Side-chain substitutions in a minibinder against a DUF4158 domain-containing protein

The target is a DUF4158 domain-containing protein from Nostocales.

Target sequence: MFTRTELELLTLAQLKILCNRYGLRSTGRSAYKDNYITTLMAFPLLAIQQMENNKGLRIPSFANYENLSATLDEMNEPTTEQIALIRISMEGRRMQIPQRYQQEKLLHRYHAKNHLEQVITLLGMQ

Starting binder sequence: GEEEYLARMKALFKRAFALIRNEANYDQMRPLVEEVVGTVKEFKAAYPGSDSLLAGQIMRLLTRIRAAHFHAYGDKFSEEQLEEFRQLFAQAD

All structures and binding outcomes described here are computational predictions, and none has been measured experimentally.

The first variant changes binder alanine 68 to aspartate and alanine 72 to arginine, and is predicted to bind far more weakly than the starting design, which remains the incumbent. Ala68 lies against target Tyr65 and forms a backbone hydrogen bond with it, while Ala72, on the same third helix, grazes target Phe62. The variant has no reliable bound arrangement. Larger, charged side chains probably fit poorly against these aromatic rings, although their separate effects are unknown.

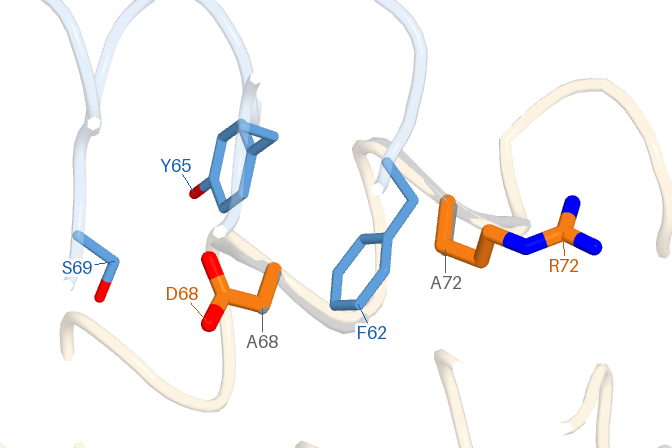
Alanine 68 to aspartate and alanine 72 to arginine, overlaid on the earlier pose near target Phe62, Tyr65 and Ser69, with old side chains gray, new ones orange and target residues blue. Dashes in these pictures mark polar contacts in a single prediction; some don't hold up in repeat predictions, and the text doesn't count them.

Changing phenylalanine 17 to serine together with arginine 64 to glutamine is computed to be strongly unfavorable. In the incumbent, Phe17 on the first helix covers target Phe62, Glu66 and Ser69. Arg64, on the third, hydrogen-bonds to target Ser69, rests against Leu72 and forms a salt bridge with Asp73. Serine gives up the ring and glutamine the charge, and either loss could explain why the variant cannot be placed with confidence.

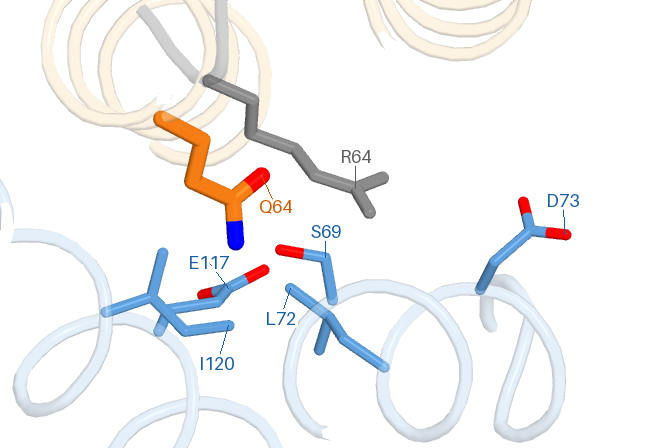
Arginine 64 to glutamine, with target Ser69, Leu72, Asp73, Glu117 and Ile120.

Arginine 64 to methionine, made alone, is predicted to be severely damaging. No dependable complex emerges. Methionine resembles the long nonpolar stem of arginine but can neither pair with target Asp73 nor donate hydrogen bonds to Ser69, which suggests that the charged tip matters.

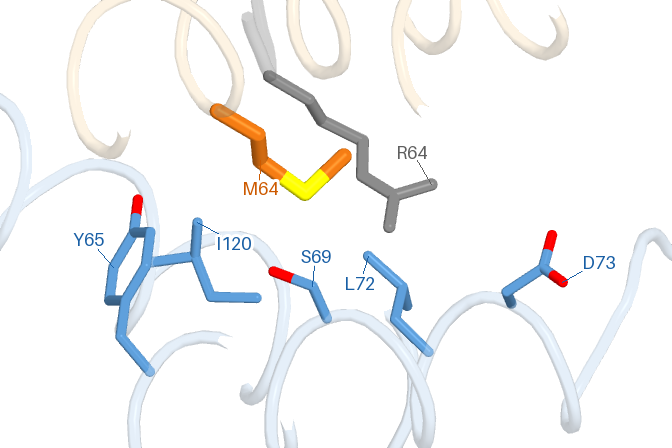
Arginine 64 to methionine, with target Tyr65, Ser69, Leu72, Asp73 and Ile120.

With arginine 64 changed to tyrosine, the design is expected to bind much more weakly, and its position on the target is uncertain. Tyrosine can donate a hydrogen bond, but its rigid, neutral ring seems a poor substitute for a flexible cation that reaches both target Ser69 and Asp73.

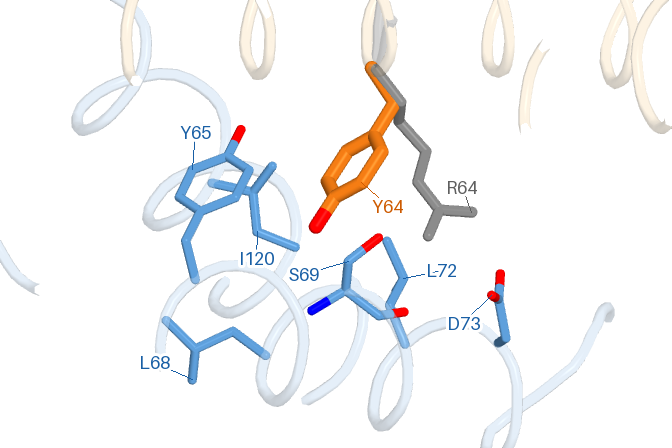
Arginine 64 to tyrosine, overlaid on the earlier pose among target Tyr65, Leu68, Ser69, Leu72, Asp73 and Ile120.

Alanine 67 to arginine is expected to hurt. The incumbent's methyl group, on the third helix, sits against target Ile120. A long, charged side chain may be hard to accommodate on this nonpolar surface, though the variant yields no trustworthy structure in which to check.

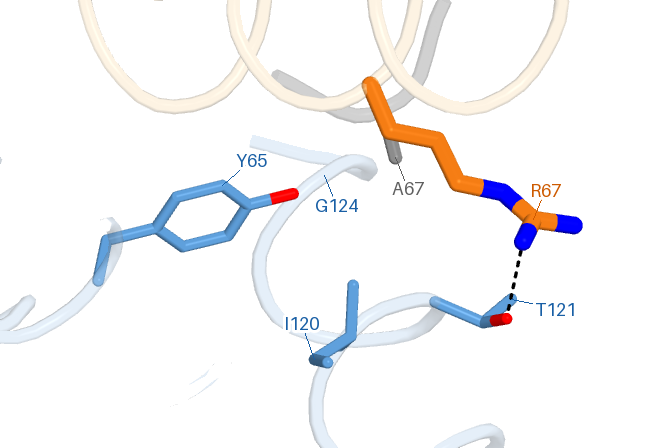
Alanine 67 to arginine, with target Tyr65, Ile120, Thr121 and Gly124.

The next variant combines arginine 21 to tyrosine with alanine 67 to serine, and is computed to be highly unfavorable. The first substitution removes the charge that pairs the binder's first helix with target Glu66, and the second adds a hydroxyl where alanine meets target Ile120. The binding mode is unresolved, and either could be responsible.

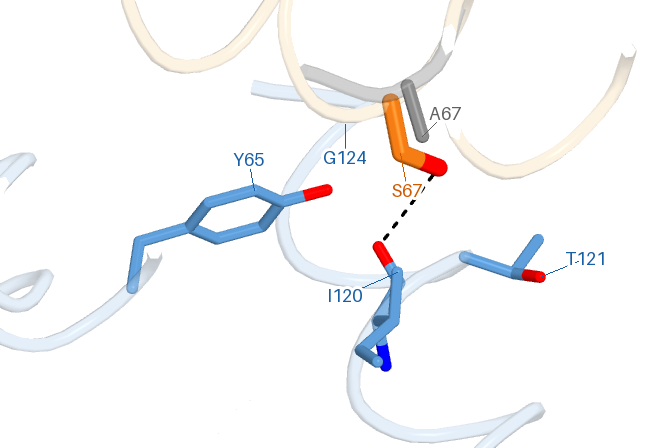
Alanine 67 to serine, with target Tyr65, Ile120, Thr121 and Gly124.

Arginine 21 to methionine, paired with arginine 64 to tyrosine, is predicted to weaken binding greatly. Target Glu66 and Asp73 both lose their cationic partners, and no credible complex is found. Because Tyr64 is already very damaging alone, this says little about position 21. The starting design is still the incumbent.

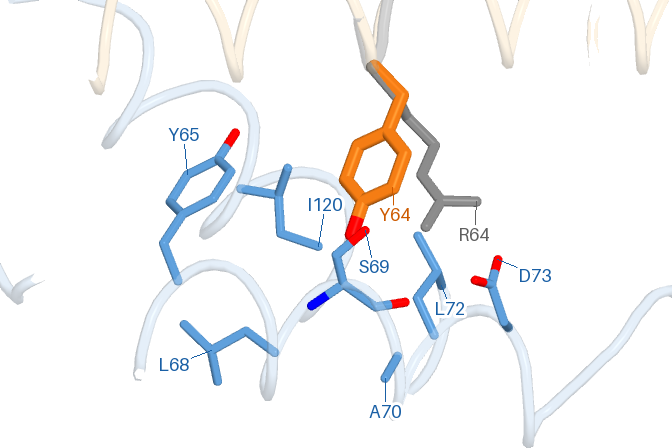
Arginine 64 to tyrosine, overlaid on the earlier pose among target Tyr65, Leu68, Ser69, Ala70, Leu72, Asp73 and Ile120.

Changing threonine 63 to alanine and histidine 71 to methionine, both on the third helix, is predicted to be advantageous, and this variant becomes the incumbent. His71 lies against target Ile59, Pro60, Phe62 and Tyr65 and hydrogen-bonds to the backbone of Pro60 and Leu123. Met71 forgoes those bonds and nestles among Ile59, Pro60, Tyr65 and Leu123, a nonpolar pocket that plausibly suits a flexible hydrophobic chain. Thr63 has no steady contact, and Ala63 only brushes target Ile120. Elsewhere, binder Arg60 gains packing against target Glu117 and Arg64 against Ile120, while the backbone hydrogen bond to Tyr65 passes from Ala68 to Arg64. This comparison cannot divide the credit between the substitutions.

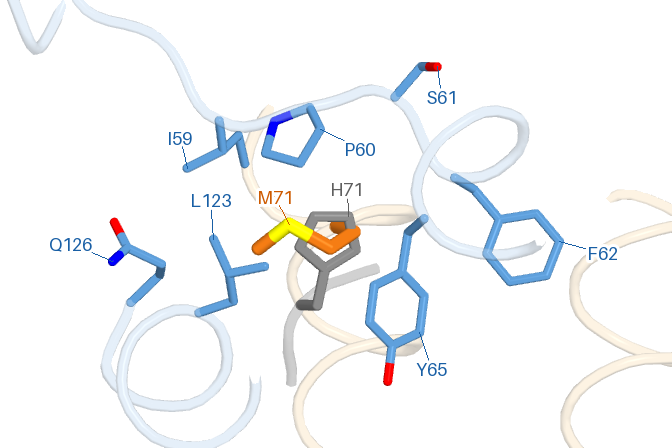
Histidine 71 to methionine, with target Ile59, Pro60, Ser61, Phe62, Tyr65, Leu123 and Gln126.

Isoleucine 20 to methionine with arginine 86 to phenylalanine is expected to hurt badly, and leaves the docking uncertain. Ile20, on the first helix, rests on target Phe62, while Arg86, on the fourth, lies along target Gln126 and hydrogen-bonds to its backbone. Phenylalanine cannot supply that bond, and methionine may fit the ring less snugly than branched isoleucine.

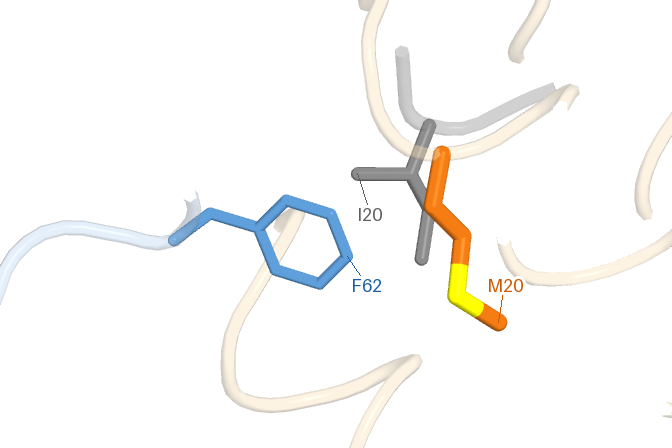
Isoleucine 20 to methionine, with target Phe62.

A variant carrying phenylalanine 17 to leucine and leucine 53 to valine is predicted to bind more weakly. Phe17 spans target Phe62, Tyr65, Glu66 and Ser69, whereas leucine reaches only Phe62. On the third helix, the shorter Val53 scarcely meets target Ile83, against which Leu53 packs. Binder Arg64 also loses contact with target Leu72, and Ala68 with Phe62. Both smaller side chains appear to loosen the interface, and neither is kept.

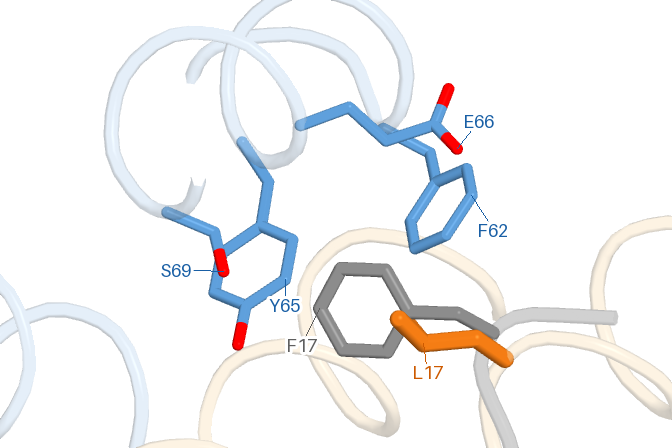
Phenylalanine 17 to leucine, with target Phe62, Tyr65, Glu66 and Ser69.

Leucine 53 to glutamine is computed to be favorable and is carried forward in a new incumbent. Both side chains lie against target Ile83, so the contacts do not explain the gain. One possibility is that glutamine retains enough reach while its amide is better suited to solvent.

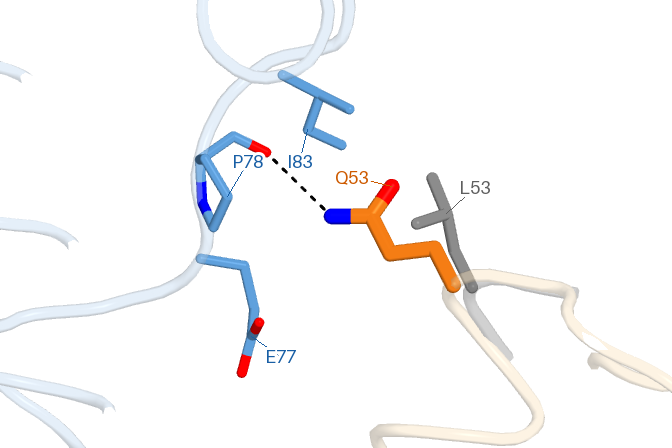
Leucine 53 to glutamine, with target Glu77, Pro78 and Ile83.

Alanine 68 to valine, made with phenylalanine 70 to asparagine, is predicted to be very damaging, and gives no well-defined complex. Ala68 fits against target Phe62 and Tyr65, where a branched side chain may be too bulky. Phe70, also on the third helix, covers target Gly124 and Gln126 with a broad face that asparagine lacks. Crowding, lost packing or both could be at work.

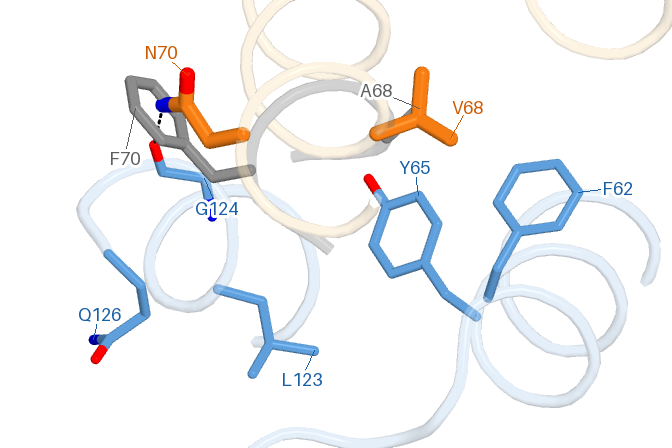
Phenylalanine 70 to asparagine and alanine 68 to valine, with target Phe62, Tyr65, Leu123, Gly124 and Gln126.

With phenylalanine 13 changed to lysine and proline 31 to alanine, the design is predicted to bind more tightly and takes over as the incumbent. Phe13, on the first helix, only skims target Ser69, whereas Lys13 forms a salt bridge with target Asp73, already the partner of binder Arg64. Neither residue at position 31 holds a contact with the target, though alanine may stabilize the second helix. The salt bridge is the more visible explanation, but its effect is not isolated.

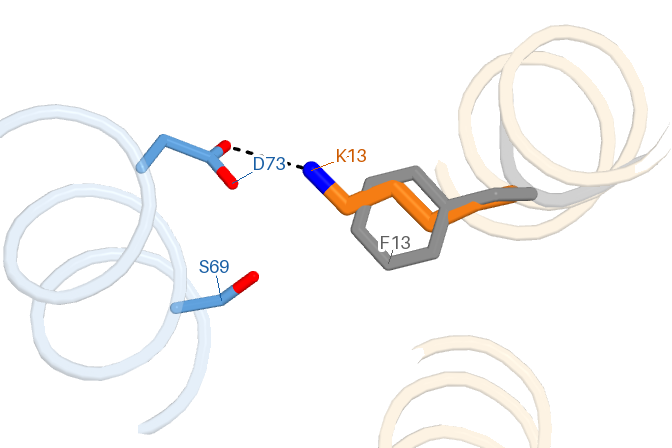
Phenylalanine 13 to lysine, with target Ser69 and Asp73.

Methionine 71 to phenylalanine with glutamine 87 to glutamate is computed to be unfavorable. Phe71 keeps methionine's contacts and adds target Ser61 and Phe62, and binder Ala68 regains its backbone bond to target Tyr65. However, binder Arg21, Gln53 and Arg60 lose their packing against target Glu66, Ile83 and Glu117, respectively. The ring may shift the binder at the expense of distant contacts. Position 87, on the fourth helix, has no steady contact before or after, although its new charge could contribute.

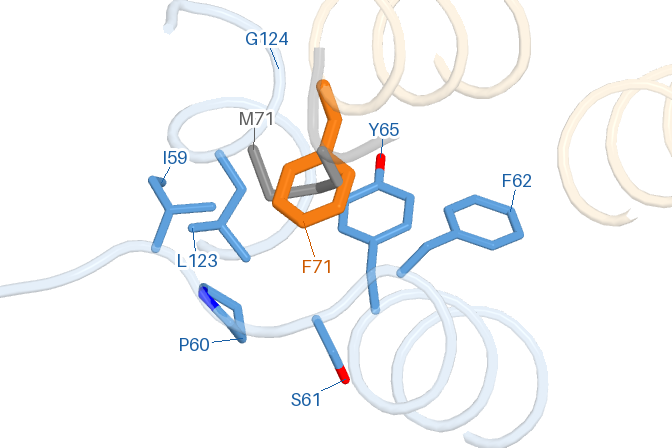
Methionine 71 to phenylalanine, with target Ile59, Pro60, Ser61, Phe62, Tyr65, Leu123 and Gly124.

Combining phenylalanine 17 to leucine with arginine 66 to alanine is expected to hurt substantially. Leu17 again touches only target Phe62. Binder Arg66, on the third helix, lies against target Gly124 and hydrogen-bonds to its backbone, while alanine makes no lasting contact. Packing also disappears between binder Arg21 and target Glu66, binder Ala67 and target Leu123, and binder Ala68 and target Phe62. The losses on both helices probably add together.

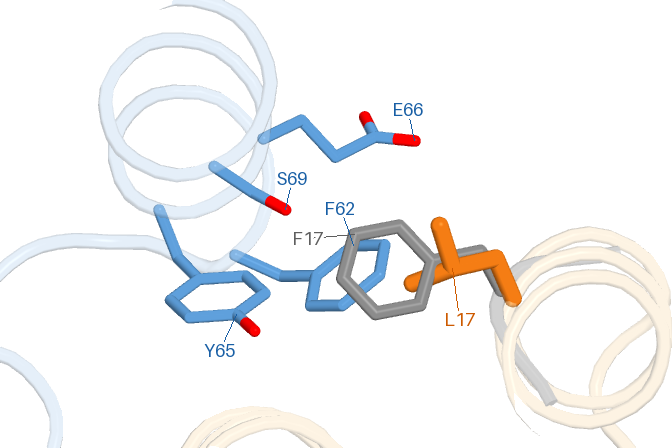
Phenylalanine 17 to leucine, with target Phe62, Tyr65, Glu66 and Ser69.

Returning methionine 71 to histidine is predicted to make binding far weaker. His71 hydrogen-bonds to the backbone of target Pro60, and binder Ala68 recovers its backbone bond to target Tyr65. Yet binder Arg60 stops packing against target Glu117, and binder Arg66 lets go of target Gly124. This lone substitution isolates the value of methionine in the incumbent, and suggests that a pliable nonpolar fit matters more here than an added hydrogen bond.

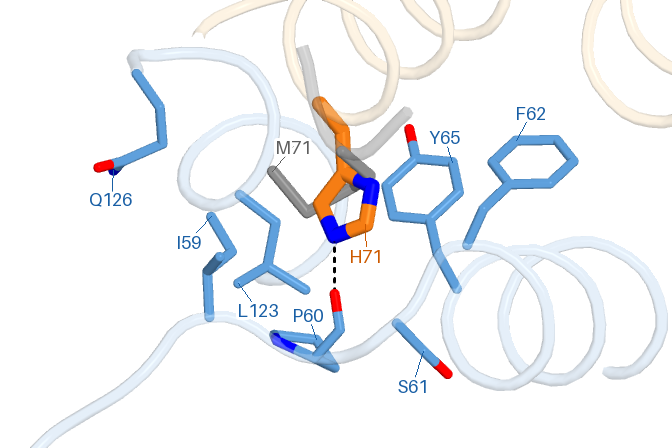
Methionine 71 to histidine, with target Ile59, Pro60, Ser61, Phe62, Tyr65, Leu123 and Gln126.

Glutamine 57 to tryptophan together with arginine 86 to tyrosine is computed to be strongly unfavorable. On the third helix, Trp57 preserves glutamine's packing against target Glu77 and adds a hydrogen bond, and binder Lys13 gains one to target Ser69. Tyr86, however, loses arginine's bond to the backbone of target Gln126, while binder Arg66 and Phe70 stop packing against target Gly124 and Gln126, respectively. Loosening at the target's C-terminus may outweigh the gains, though neither substitution is tested alone.

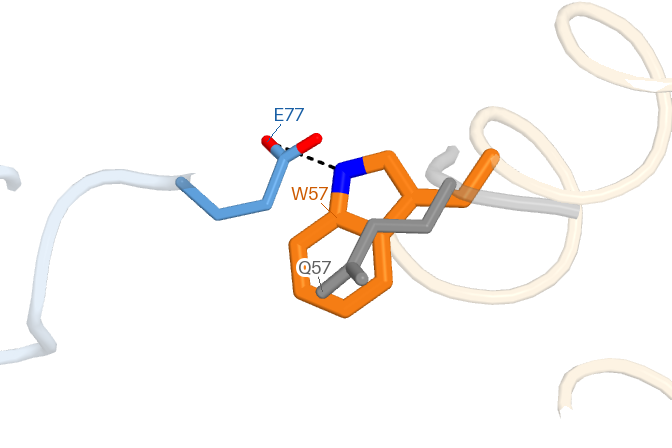
Glutamine 57 to tryptophan, with target Glu77.

The best design overall is therefore the incumbent carrying Lys13, Ala31, Gln53, Ala63 and Met71. Its interface is modelled with confidence, and it is predicted to bind much more tightly than the starting design.

Final binder sequence: GEEEYLARMKALKKRAFALIRNEANYDQMRALVEEVVGTVKEFKAAYPGSDSQLAGQIMRLLARIRAAHFMAYGDKFSEEQLEEFRQLFAQAD

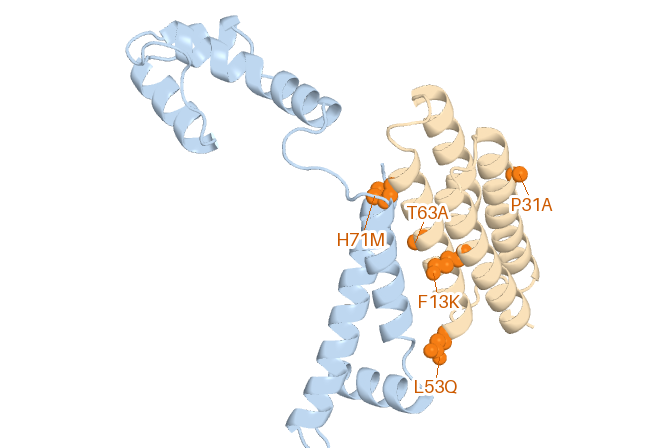
The final complex, with the target pale blue, the binder pale orange and side chains that differ from the start as orange spheres.

The predictions favor a binder that combines close nonpolar packing with positive charges directed at the target's acidic residues. The firmest preferences are for arginine at binder position 64, engaging target Ser69 and Asp73, and methionine at 71, among target Ile59, Pro60, Tyr65 and Leu123. Neutral replacements at 64 and rings at 71 are disfavored. Glutamine is preferred to leucine at 53, beside target Ile83, and alanine to arginine at 67.

The remaining preferences rest on contacts and paired substitutions, and are less certain. Around target Phe62 and Tyr65, the predictions favor a broad aromatic side chain at binder position 17, isoleucine at 20 and small alanines at 68 and 72, with no added bulk or charge at those alanines. Binder Lys13 and Arg21 complement target Asp73 and Glu66, and Arg60 pairs with target Glu77 and Glu117. Binder Arg66, Phe70 and Arg86 hold the target's C-terminus at Gly124 and Gln126. Substitutions that add a local contact while loosening these others are expected to weaken binding.